# Antibody substitutions at the interface with prophage P1 protein 12

The target was prophage P1 protein 12, a phage transcription regulator from Lactobacillales, with the sequence: MTYTLRIRELRQKLGLSQSALADKSGVPQTTISAIESGTNLTYETAKKLARALGVSTDELSVEVTE

The starting antibody Fv, numbered sequentially along each of its heavy and light chains, was: VH: QVQLQQPGAELVKPGASVKLSCKASGYTFTFYALNWVKQRPGQGLEWIGNIDPDEGDTHYNEKFKNKATLTVDTSSSTAYMQLSSLTSDDSAVYYCANHVMYGFYWGQGTLVTVSA VL: DIVMTQAAPSVPVTPGESVSISCRSSKSVDDSFGLNSLYWFLQRPGQSPQLLIYRISNRYSGVPDRFSGSGSGTAFTLRISRVEAEDVGVYYCLQQEGIPLTFGAGTKLELK

In silico complex, binder last:
Amino acid sequence: MTYTLRIRELRQKLGLSQSALADKSGVPQTTISAIESGTNLTYETAKKLARALGVSTDELSVEVTE
Amino acid sequence: QVQLQQPGAELVKPGASVKLSCKASGYTFTFYALNWVKQRPGQGLEWIGNIDPDEGDTHYNEKFKNKATLTVDTSSSTAYMQLSSLTSDDSAVYYCANHVMYGFYWGQGTLVTVSA
Amino acid sequence: DIVMTQAAPSVPVTPGESVSISCRSSKSVDDSFGLNSLYWFLQRPGQSPQLLIYRISNRYSGVPDRFSGSGSGTAFTLRISRVEAEDVGVYYCLQQEGIPLTFGAGTKLELK
Repeated sequence: MTYTLRIRELRQKLGLSQSALADKSGVPQTTISAIESGTNLTYETAKKLARALGVSTDELSVEVTE
Repeated sequence: QVQLQQPGAELVKPGASVKLSCKASGYTFTFYALNWVKQRPGQGLEWIGNIDPDEGDTHYNEKFKNKATLTVDTSSSTAYMQLSSLTSDDSAVYYCANHVMYGFYWGQGTLVTVSA
Repeated sequence: DIVMTQAAPSVPVTPGESVSISCRSSKSVDDSFGLNSLYWFLQRPGQSPQLLIYRISNRYSGVPDRFSGSGSGTAFTLRISRVEAEDVGVYYCLQQEGIPLTFGAGTKLELK
């Protein structure tokens, strides 16, 4: 099982720039940019982003079926 | 207070291009996507595309991909849409709209008239 | 593209009546994770559209409580209780589940 992070999709559905998400989440914009480019995120960062986006941490990803 | 200021009208000739402006105020310009919407006289609303003013990322309705080009100038808090190769089908009101989480704030629209 | 269908092009109404305006989507627009990207706008004569309802059922700030939204999946309704003269105009639904964003064709609310 693999998954794809939905952070860029969710952010864009809410009309947010990376800078706006950073302001709302407390996660540095450069960290958000790196995550959207494929860098792993920590559990702490996932919780901050999920809260800011109004979703659960499970909702930050979507399972990619084989 | 969020405001999106658009010129009221543009008269242009077939085959030409026009660059429509949308000047934003009352919020941090780079925080929120700017959308463009077309409305022909007496008709409904058509989404053209949007631009993320922070990174310059764009999404286009495929119908307008070869018609419209979206840009921003962050120093002036202004979004632009260039419409190319104008025909009478392009005569319409063009709105910019600021997408803010759960909100949409609309400009007053620019009436583009394509006339020989 | 997700097609948004508003079957009624116009609805005549007498002030004080209640009305419902329907919108259907060709694909589901309620996200299983709760991002229900379905919006309702009103465009009064000669004006820009204004937001009424976001995420299916949430009234935008300043919108009277006589406006309510409901629905799920592919079927959505805007309800207007006790219609007032200022409510005349064209009502559009919009989906933001997929690119391109798409509007319904509009439903005109007219005084009879």

All structures and binding effects described here were computational predictions, and none was measured experimentally.

## The heavy-chain loops

Each round altered the best design so far, called the template. The first changed heavy Tyr102 to Lys, replacing a CDR-H3 ring that lay against target Leu14. Relative to the template, the substitution made the predicted interaction much weaker. The variant could not be placed reliably on the target, perhaps because a flexible, charged side chain was a poor partner for leucine.

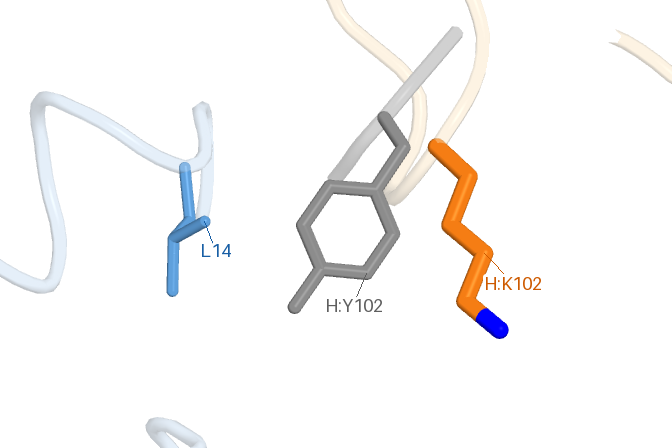
Heavy Tyr102 to Lys, overlaid on the template's pose near target Leu14, with the old side chain in gray, the new in orange and target residues in blue. These views use one predicted model apiece and draw its polar contacts as dashes; the discussion ignores those that don't recur across predictions.

Round 2 changed heavy Phe31 to Tyr in CDR-H1. The phenylalanine hydrogen-bonded to target Ser17 through its backbone and rested against target Ser19, Ala20 and Asp23. Modelled binding was about equivalent, and the template was retained. Tyrosine reproduced all these contacts, suggesting that the ring mattered and the added hydroxyl contributed little.

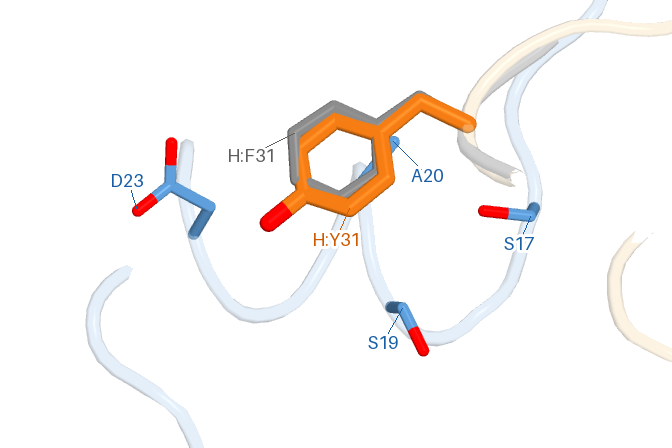
Heavy Phe31 to Tyr, with target Ser17, Ser19, Ala20 and Asp23.

In round 3, heavy His99 to Trp replaced a CDR-H3 residue that sat against target Leu14 and Gly15. This seemed to hurt predicted binding severely. No dependable pose emerged, and the indole may have been too bulky for a site so near the target's main chain.

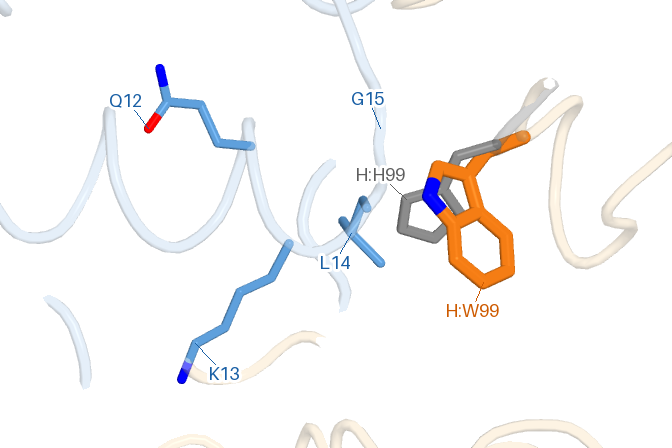
Heavy His99 to Trp, with target Gln12, Lys13, Leu14 and Gly15.

Round 4 changed heavy Phe31 to His, exchanging the ring that covered target Ser19, Ala20 and Asp23. Computed binding fell sharply. The arrangement of the complex became uncertain, possibly because the smaller, more polar imidazole suited this surface less well than a six-membered ring.

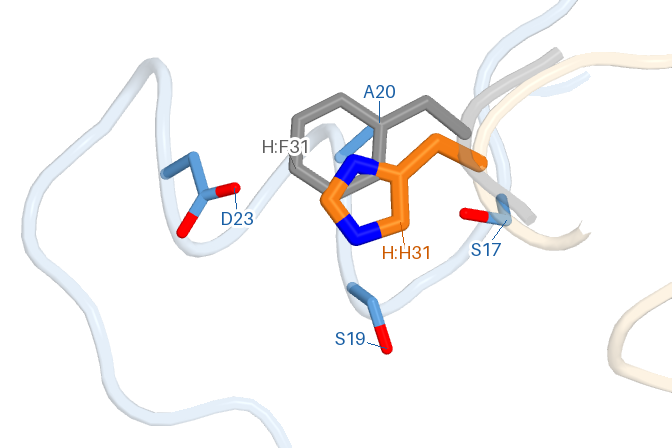
Heavy Phe31 to His, with target Ser17, Ser19, Ala20 and Asp23.

Round 5 changed heavy Glu55 to Lys in CDR-H2, where the glutamate touched target Gln18. The substitution was expected to reduce affinity, and it left the pose in doubt. Neighbouring heavy Asp52 and Asp57 had paired with target Arg11 and Arg8, so a positive charge in this acidic loop was probably unwelcome.

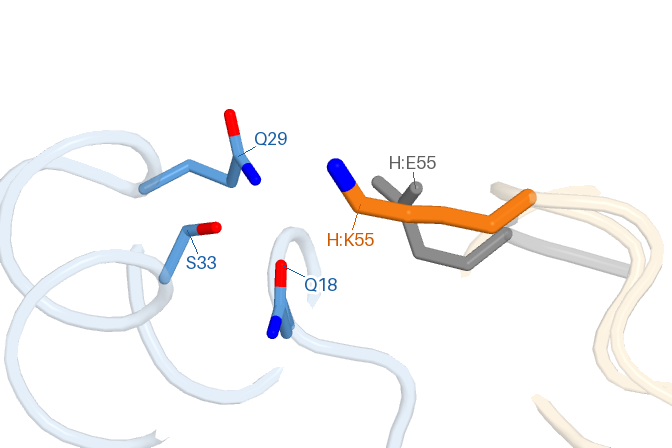
Heavy Glu55 to Lys, with target Gln18, Gln29 and Ser33.

## The light-chain loop CDR-L1

Round 6 changed light Phe33 to Gln, removing a ring that leaned on target Arg6 and Glu59. In the model this greatly improved binding, and the variant became the template. The glutamine still touched target Glu59 and added a hydrogen bond to the backbone of target Ser61, although light Asp31 lost its salt bridge with target Lys13. An amide plausibly suited this charged, polar patch better than a hydrophobic ring.

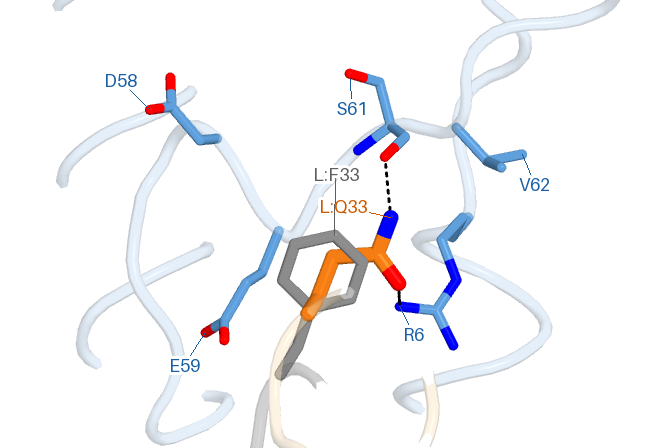
Light Phe33 to Gln, with target Arg6, Asp58, Glu59, Ser61 and Val62.

In round 7, light Tyr39 to Glu replaced a residue that only grazed target Lys13. The predicted interaction was weaker than the template's. Despite its complementary charge, the glutamate found no stable partner on the target. Contacts shifted elsewhere, with heavy Met101 losing its packing against target Leu14 and light Leu35 moving from target Val55 toward Lys13 and Leu14. The tyrosine may therefore have supported the surrounding loops.

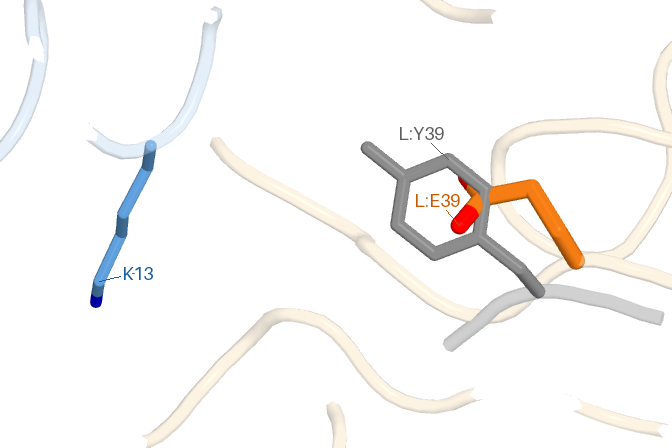
Light Tyr39 to Glu, with target Lys13.

## CDR-H3 and the adjoining heavy-chain surface

Round 8 changed heavy Tyr102 to Trp, enlarging the ring beside target Leu14. This produced looser modelled binding. Tryptophan kept the leucine contact, but light Gln33 lost its packing on target Glu59 and light Leu35 left target Val55, while each made a contact elsewhere. Taken with the lysine result, this suggested a need for an aromatic ring of about tyrosine's size.

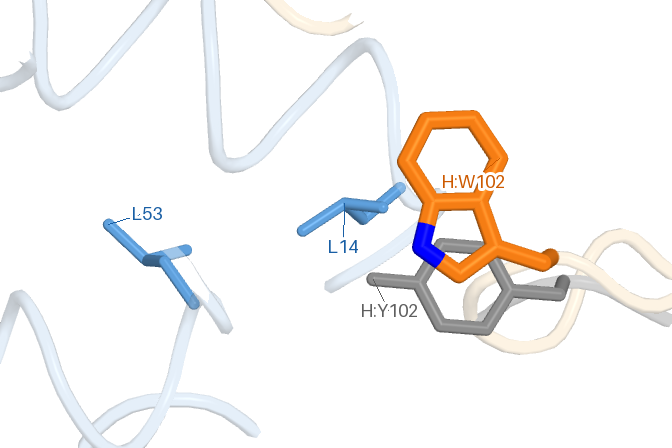
Heavy Tyr102 to Trp, with target Leu14 and Leu53.

Round 9 changed heavy His99 to Phe. In this template the histidine hydrogen-bonded to the backbone of target Lys13, besides touching target Leu14 and Gly15. The substitution seemed to do considerable harm to predicted binding. Phenylalanine, which has no side-chain hydrogen-bonding group, only brushed target Leu14, and the main-chain bond between heavy Met101 and that leucine disappeared. As with tryptophan, a large hydrophobic ring apparently fitted poorly against the target's polar backbone.

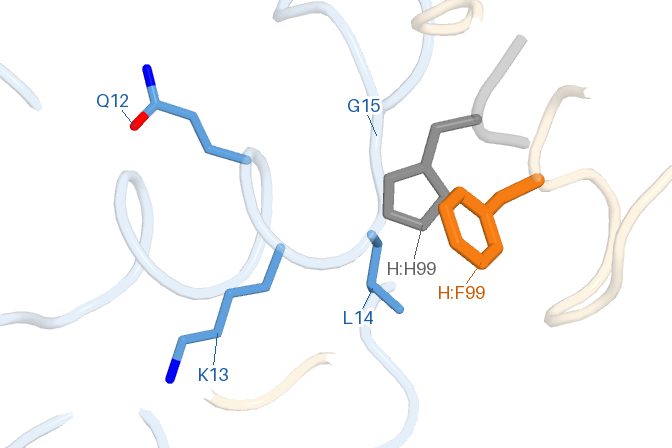
Heavy His99 to Phe, with target Gln12, Lys13, Leu14 and Gly15.

Round 10 changed heavy Met101 to Gly. The methionine formed a main-chain hydrogen bond with target Leu14 and lay against target Leu14, Leu16 and Lys24. Computed binding dropped steeply, and no reliable complex was obtained. Removing the side chain presumably left these leucines uncovered and made CDR-H3 more flexible.

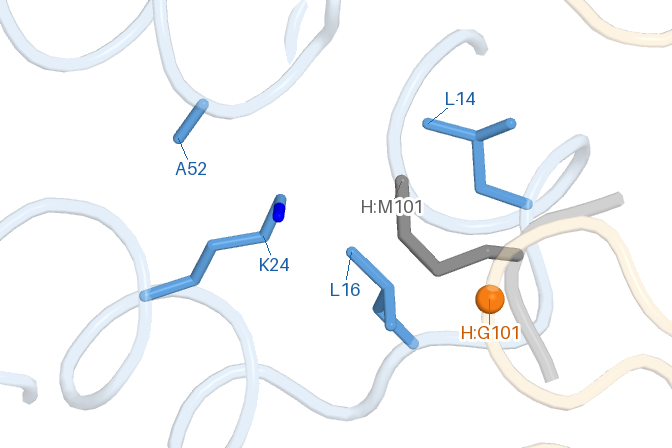
Heavy Met101 to Gly, overlaid on the template's pose, with target Leu14, Leu16, Lys24 and Ala52.

Round 11 repeated heavy Phe31 to His, now in the template carrying light Gln33. The phenylalanine still bonded to target Ser17 and covered target Ser19, Ala20 and Asp23. The substitution was predicted to reduce affinity greatly. The pose was again unresolved, so the light-chain change had evidently not relaxed the preference at this site.

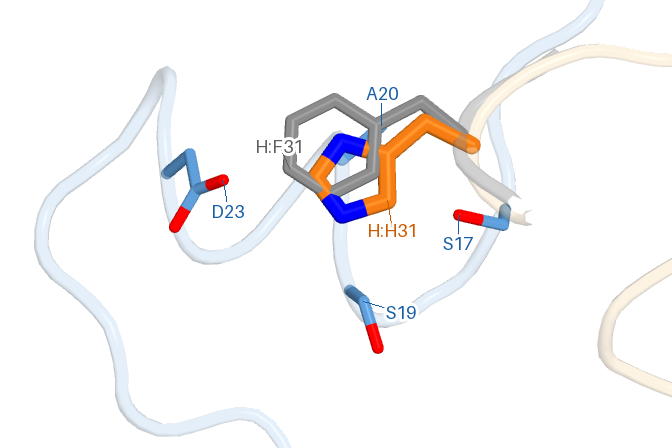
Heavy Phe31 to His, with target Ser17, Ser19, Ala20 and Asp23.

In round 12, heavy His59 to Tyr altered a CDR-H2 residue in marginal contact with target Gln12. This appeared to impair modelled binding badly. The tyrosine did hydrogen-bond to target Gln12, and light Asp31 regained its salt bridge with target Lys13, but heavy Asp57 lost its own with target Arg8. That loss may have outweighed the gains, although the contacts did not fully explain so large an effect.

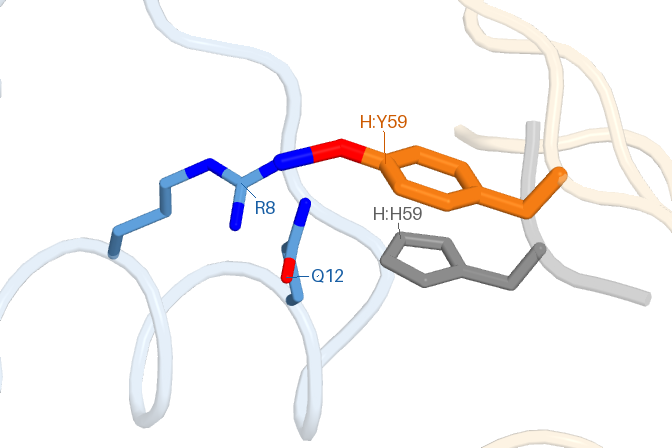
Heavy His59 to Tyr, with target Arg8 and Gln12.

Round 13 changed heavy Met101 to Ile, at the position touching target Leu14, Leu16 and Lys24. The predicted interaction became far weaker, with no trustworthy pose. Hydrophobicity alone was apparently insufficient. Isoleucine is shorter and branches close to the backbone, and, like glycine, it probably could not match methionine's reach.

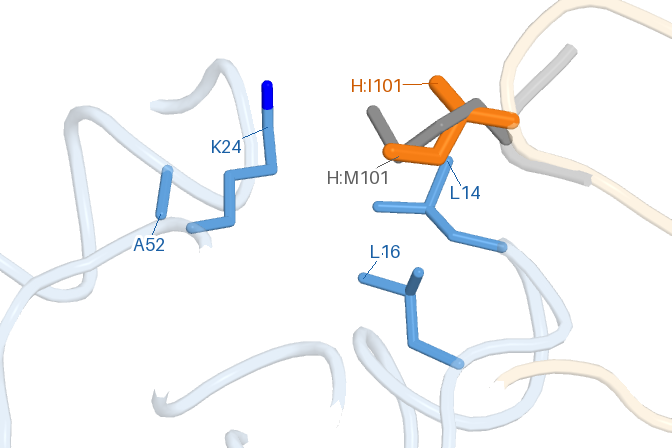
Heavy Met101 to Ile, with target Leu14, Leu16, Lys24 and Ala52.

## The surface facing target Lys13 to Asp23

Round 14 changed heavy Asp54 to Glu in CDR-H2. The aspartate touched target Ser17 and hydrogen-bonded to both the side chain and the backbone of target Ser19. The substitution produced much tighter predicted binding and was carried into the template. Glutamate kept those interactions, packed against target Ser19 and also bonded to the backbone of target Gln18. Heavy Glu55 gave up its contacts with target Gln18, while heavy Asp57 gained a hydrogen bond to target Gln12. The extra methylene probably brought the carboxylate closer to the start of a target helix, where exposed backbone NH groups favor a negative charge.

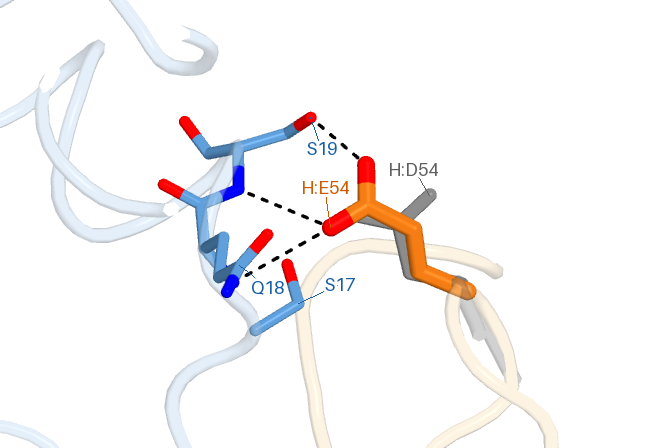
Heavy Asp54 to Glu, with target Ser17, Gln18 and Ser19.

In round 15, heavy Phe31 to Leu replaced the ring lying over target Ser19, Ala20 and Asp23. This seemed very damaging to computed binding. Leucine preserved the backbone bonds to target Ser17 and touched target Ser19 and Ala20, but no longer reached Asp23. A branched aliphatic group was apparently a poor stand-in for a flat ring.

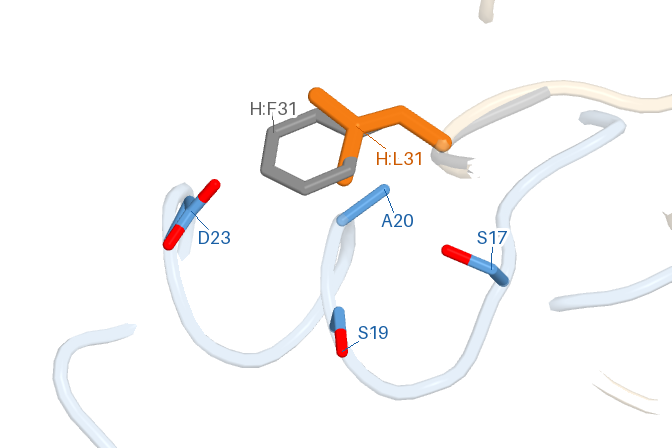
Heavy Phe31 to Leu, with target Ser17, Ser19, Ala20 and Asp23.

Round 16 repeated heavy Met101 to Gly in the template carrying heavy Glu54, removing the side chain that spanned target Leu14, Leu16 and Lys24. Predicted binding went down sharply. This time a pose was obtained, in which glycine scarcely met target Leu14 and lacked the main-chain bond to it. Heavy His99 bonded to that leucine's backbone instead, but this apparently could not replace the methionine's packing.

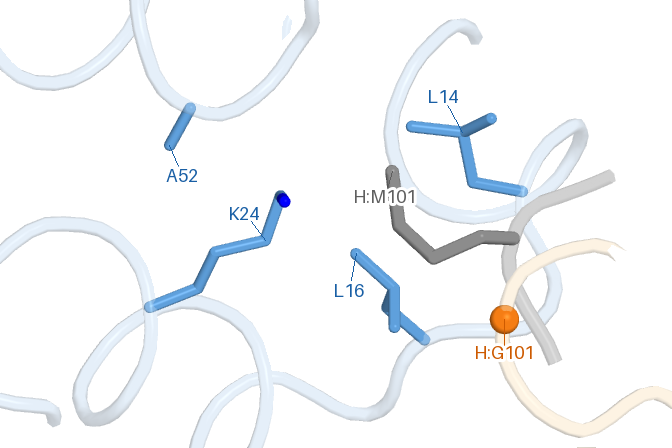
Heavy Met101 to Gly, with target Leu14, Leu16, Lys24 and Ala52.

Round 17 changed heavy His99 to Gln. In the current template, the histidine touched target Leu14 and Gly15 without bonding to target Lys13. The substitution was expected to raise affinity, and the variant became the template. Glutamine kept both contacts and hydrogen-bonded to the backbone of target Lys13. Heavy Tyr32 also reached target Ala20, light Gln33 bonded to target Arg6 as light Asp31 lost its salt bridge there, and light Leu35 moved from target Val55 to Lys13. A slender, flexible amide may have met the target's backbone more readily than any of the rings tried, although histidine had made the same bond in an earlier template.

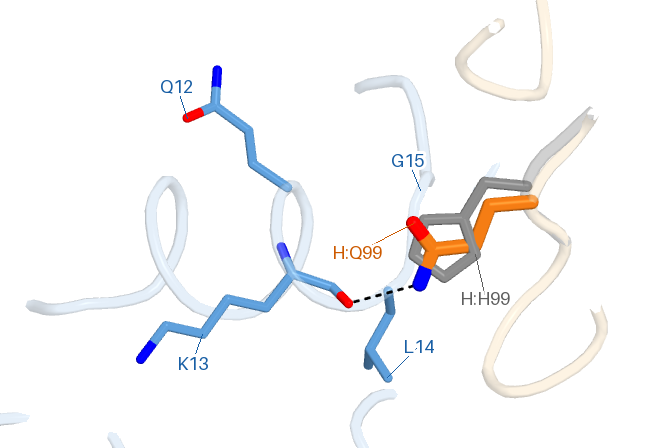
Heavy His99 to Gln, with target Gln12, Lys13, Leu14 and Gly15.

Round 18 changed heavy Phe31 to Gly, deleting the side chain that rested on target Ser19, Ala20 and Asp23. This appeared to impair predicted binding, and the template was kept. The backbone bonds to target Ser17 survived, but all the packing was lost, consistent with a contribution from the ring. The contacts did not explain why the penalty was milder than for leucine or histidine, which were tested on earlier templates.

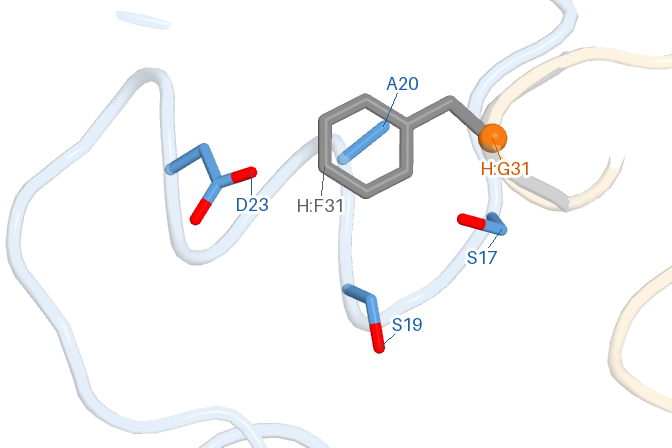
Heavy Phe31 to Gly, with target Ser17, Ser19, Ala20 and Asp23.

## The resulting interface

The best design combined light Phe33 to Gln, heavy Asp54 to Glu and heavy His99 to Gln. It was predicted to bind far better than the starting antibody, and its interface was modelled with confidence. Its sequence was: VH: QVQLQQPGAELVKPGASVKLSCKASGYTFTFYALNWVKQRPGQGLEWIGNIDPEEGDTHYNEKFKNKATLTVDTSSSTAYMQLSSLTSDDSAVYYCANQVMYGFYWGQGTLVTVSA VL: DIVMTQAAPSVPVTPGESVSISCRSSKSVDDSQGLNSLYWFLQRPGQSPQLLIYRISNRYSGVPDRFSGSGSGTAFTLRISRVEAEDVGVYYCLQQEGIPLTFGAGTKLELK

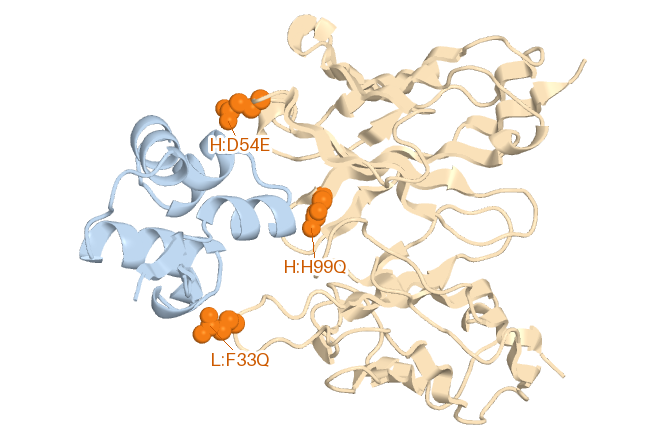
The whole final complex, with the target in pale blue, the antibody in pale orange and the side chains that differ from the start as orange spheres.

The predictions favored a binder that followed the target's backbone from Lys13 to Ser19 with hydrogen bonds, supplied by the main chain of heavy Phe31, Ala33 and Met101 and by heavy Gln99 and Glu54. Around these bonds, they favored closely fitted packing: a long, unbranched methionine at heavy 101 over target Leu14 and Leu16, tyrosine at heavy 102 beside target Leu14, and phenylalanine or tyrosine at heavy 31 across target Ser19, Ala20 and Asp23.

On the charged surfaces, the models favored an acidic CDR-H2, with heavy Asp52, Glu55 and Asp57 engaging target Arg8 and Arg11, although heavy Glu55 also lay near the like charge of target Glu36. Light Glu97 paired with target Lys13, and glutamine was preferred to phenylalanine at light 33, near target Arg6.

The predictions disfavored large hydrophobic rings at heavy 99, glycine or isoleucine at heavy 101, lysine or tryptophan at heavy 102, and histidine, leucine or glycine at heavy 31. They also argued against a positive charge at heavy 55, and against tyrosine at heavy 59 or glutamate at light 39, where residues that hardly touched the target were still best left unchanged.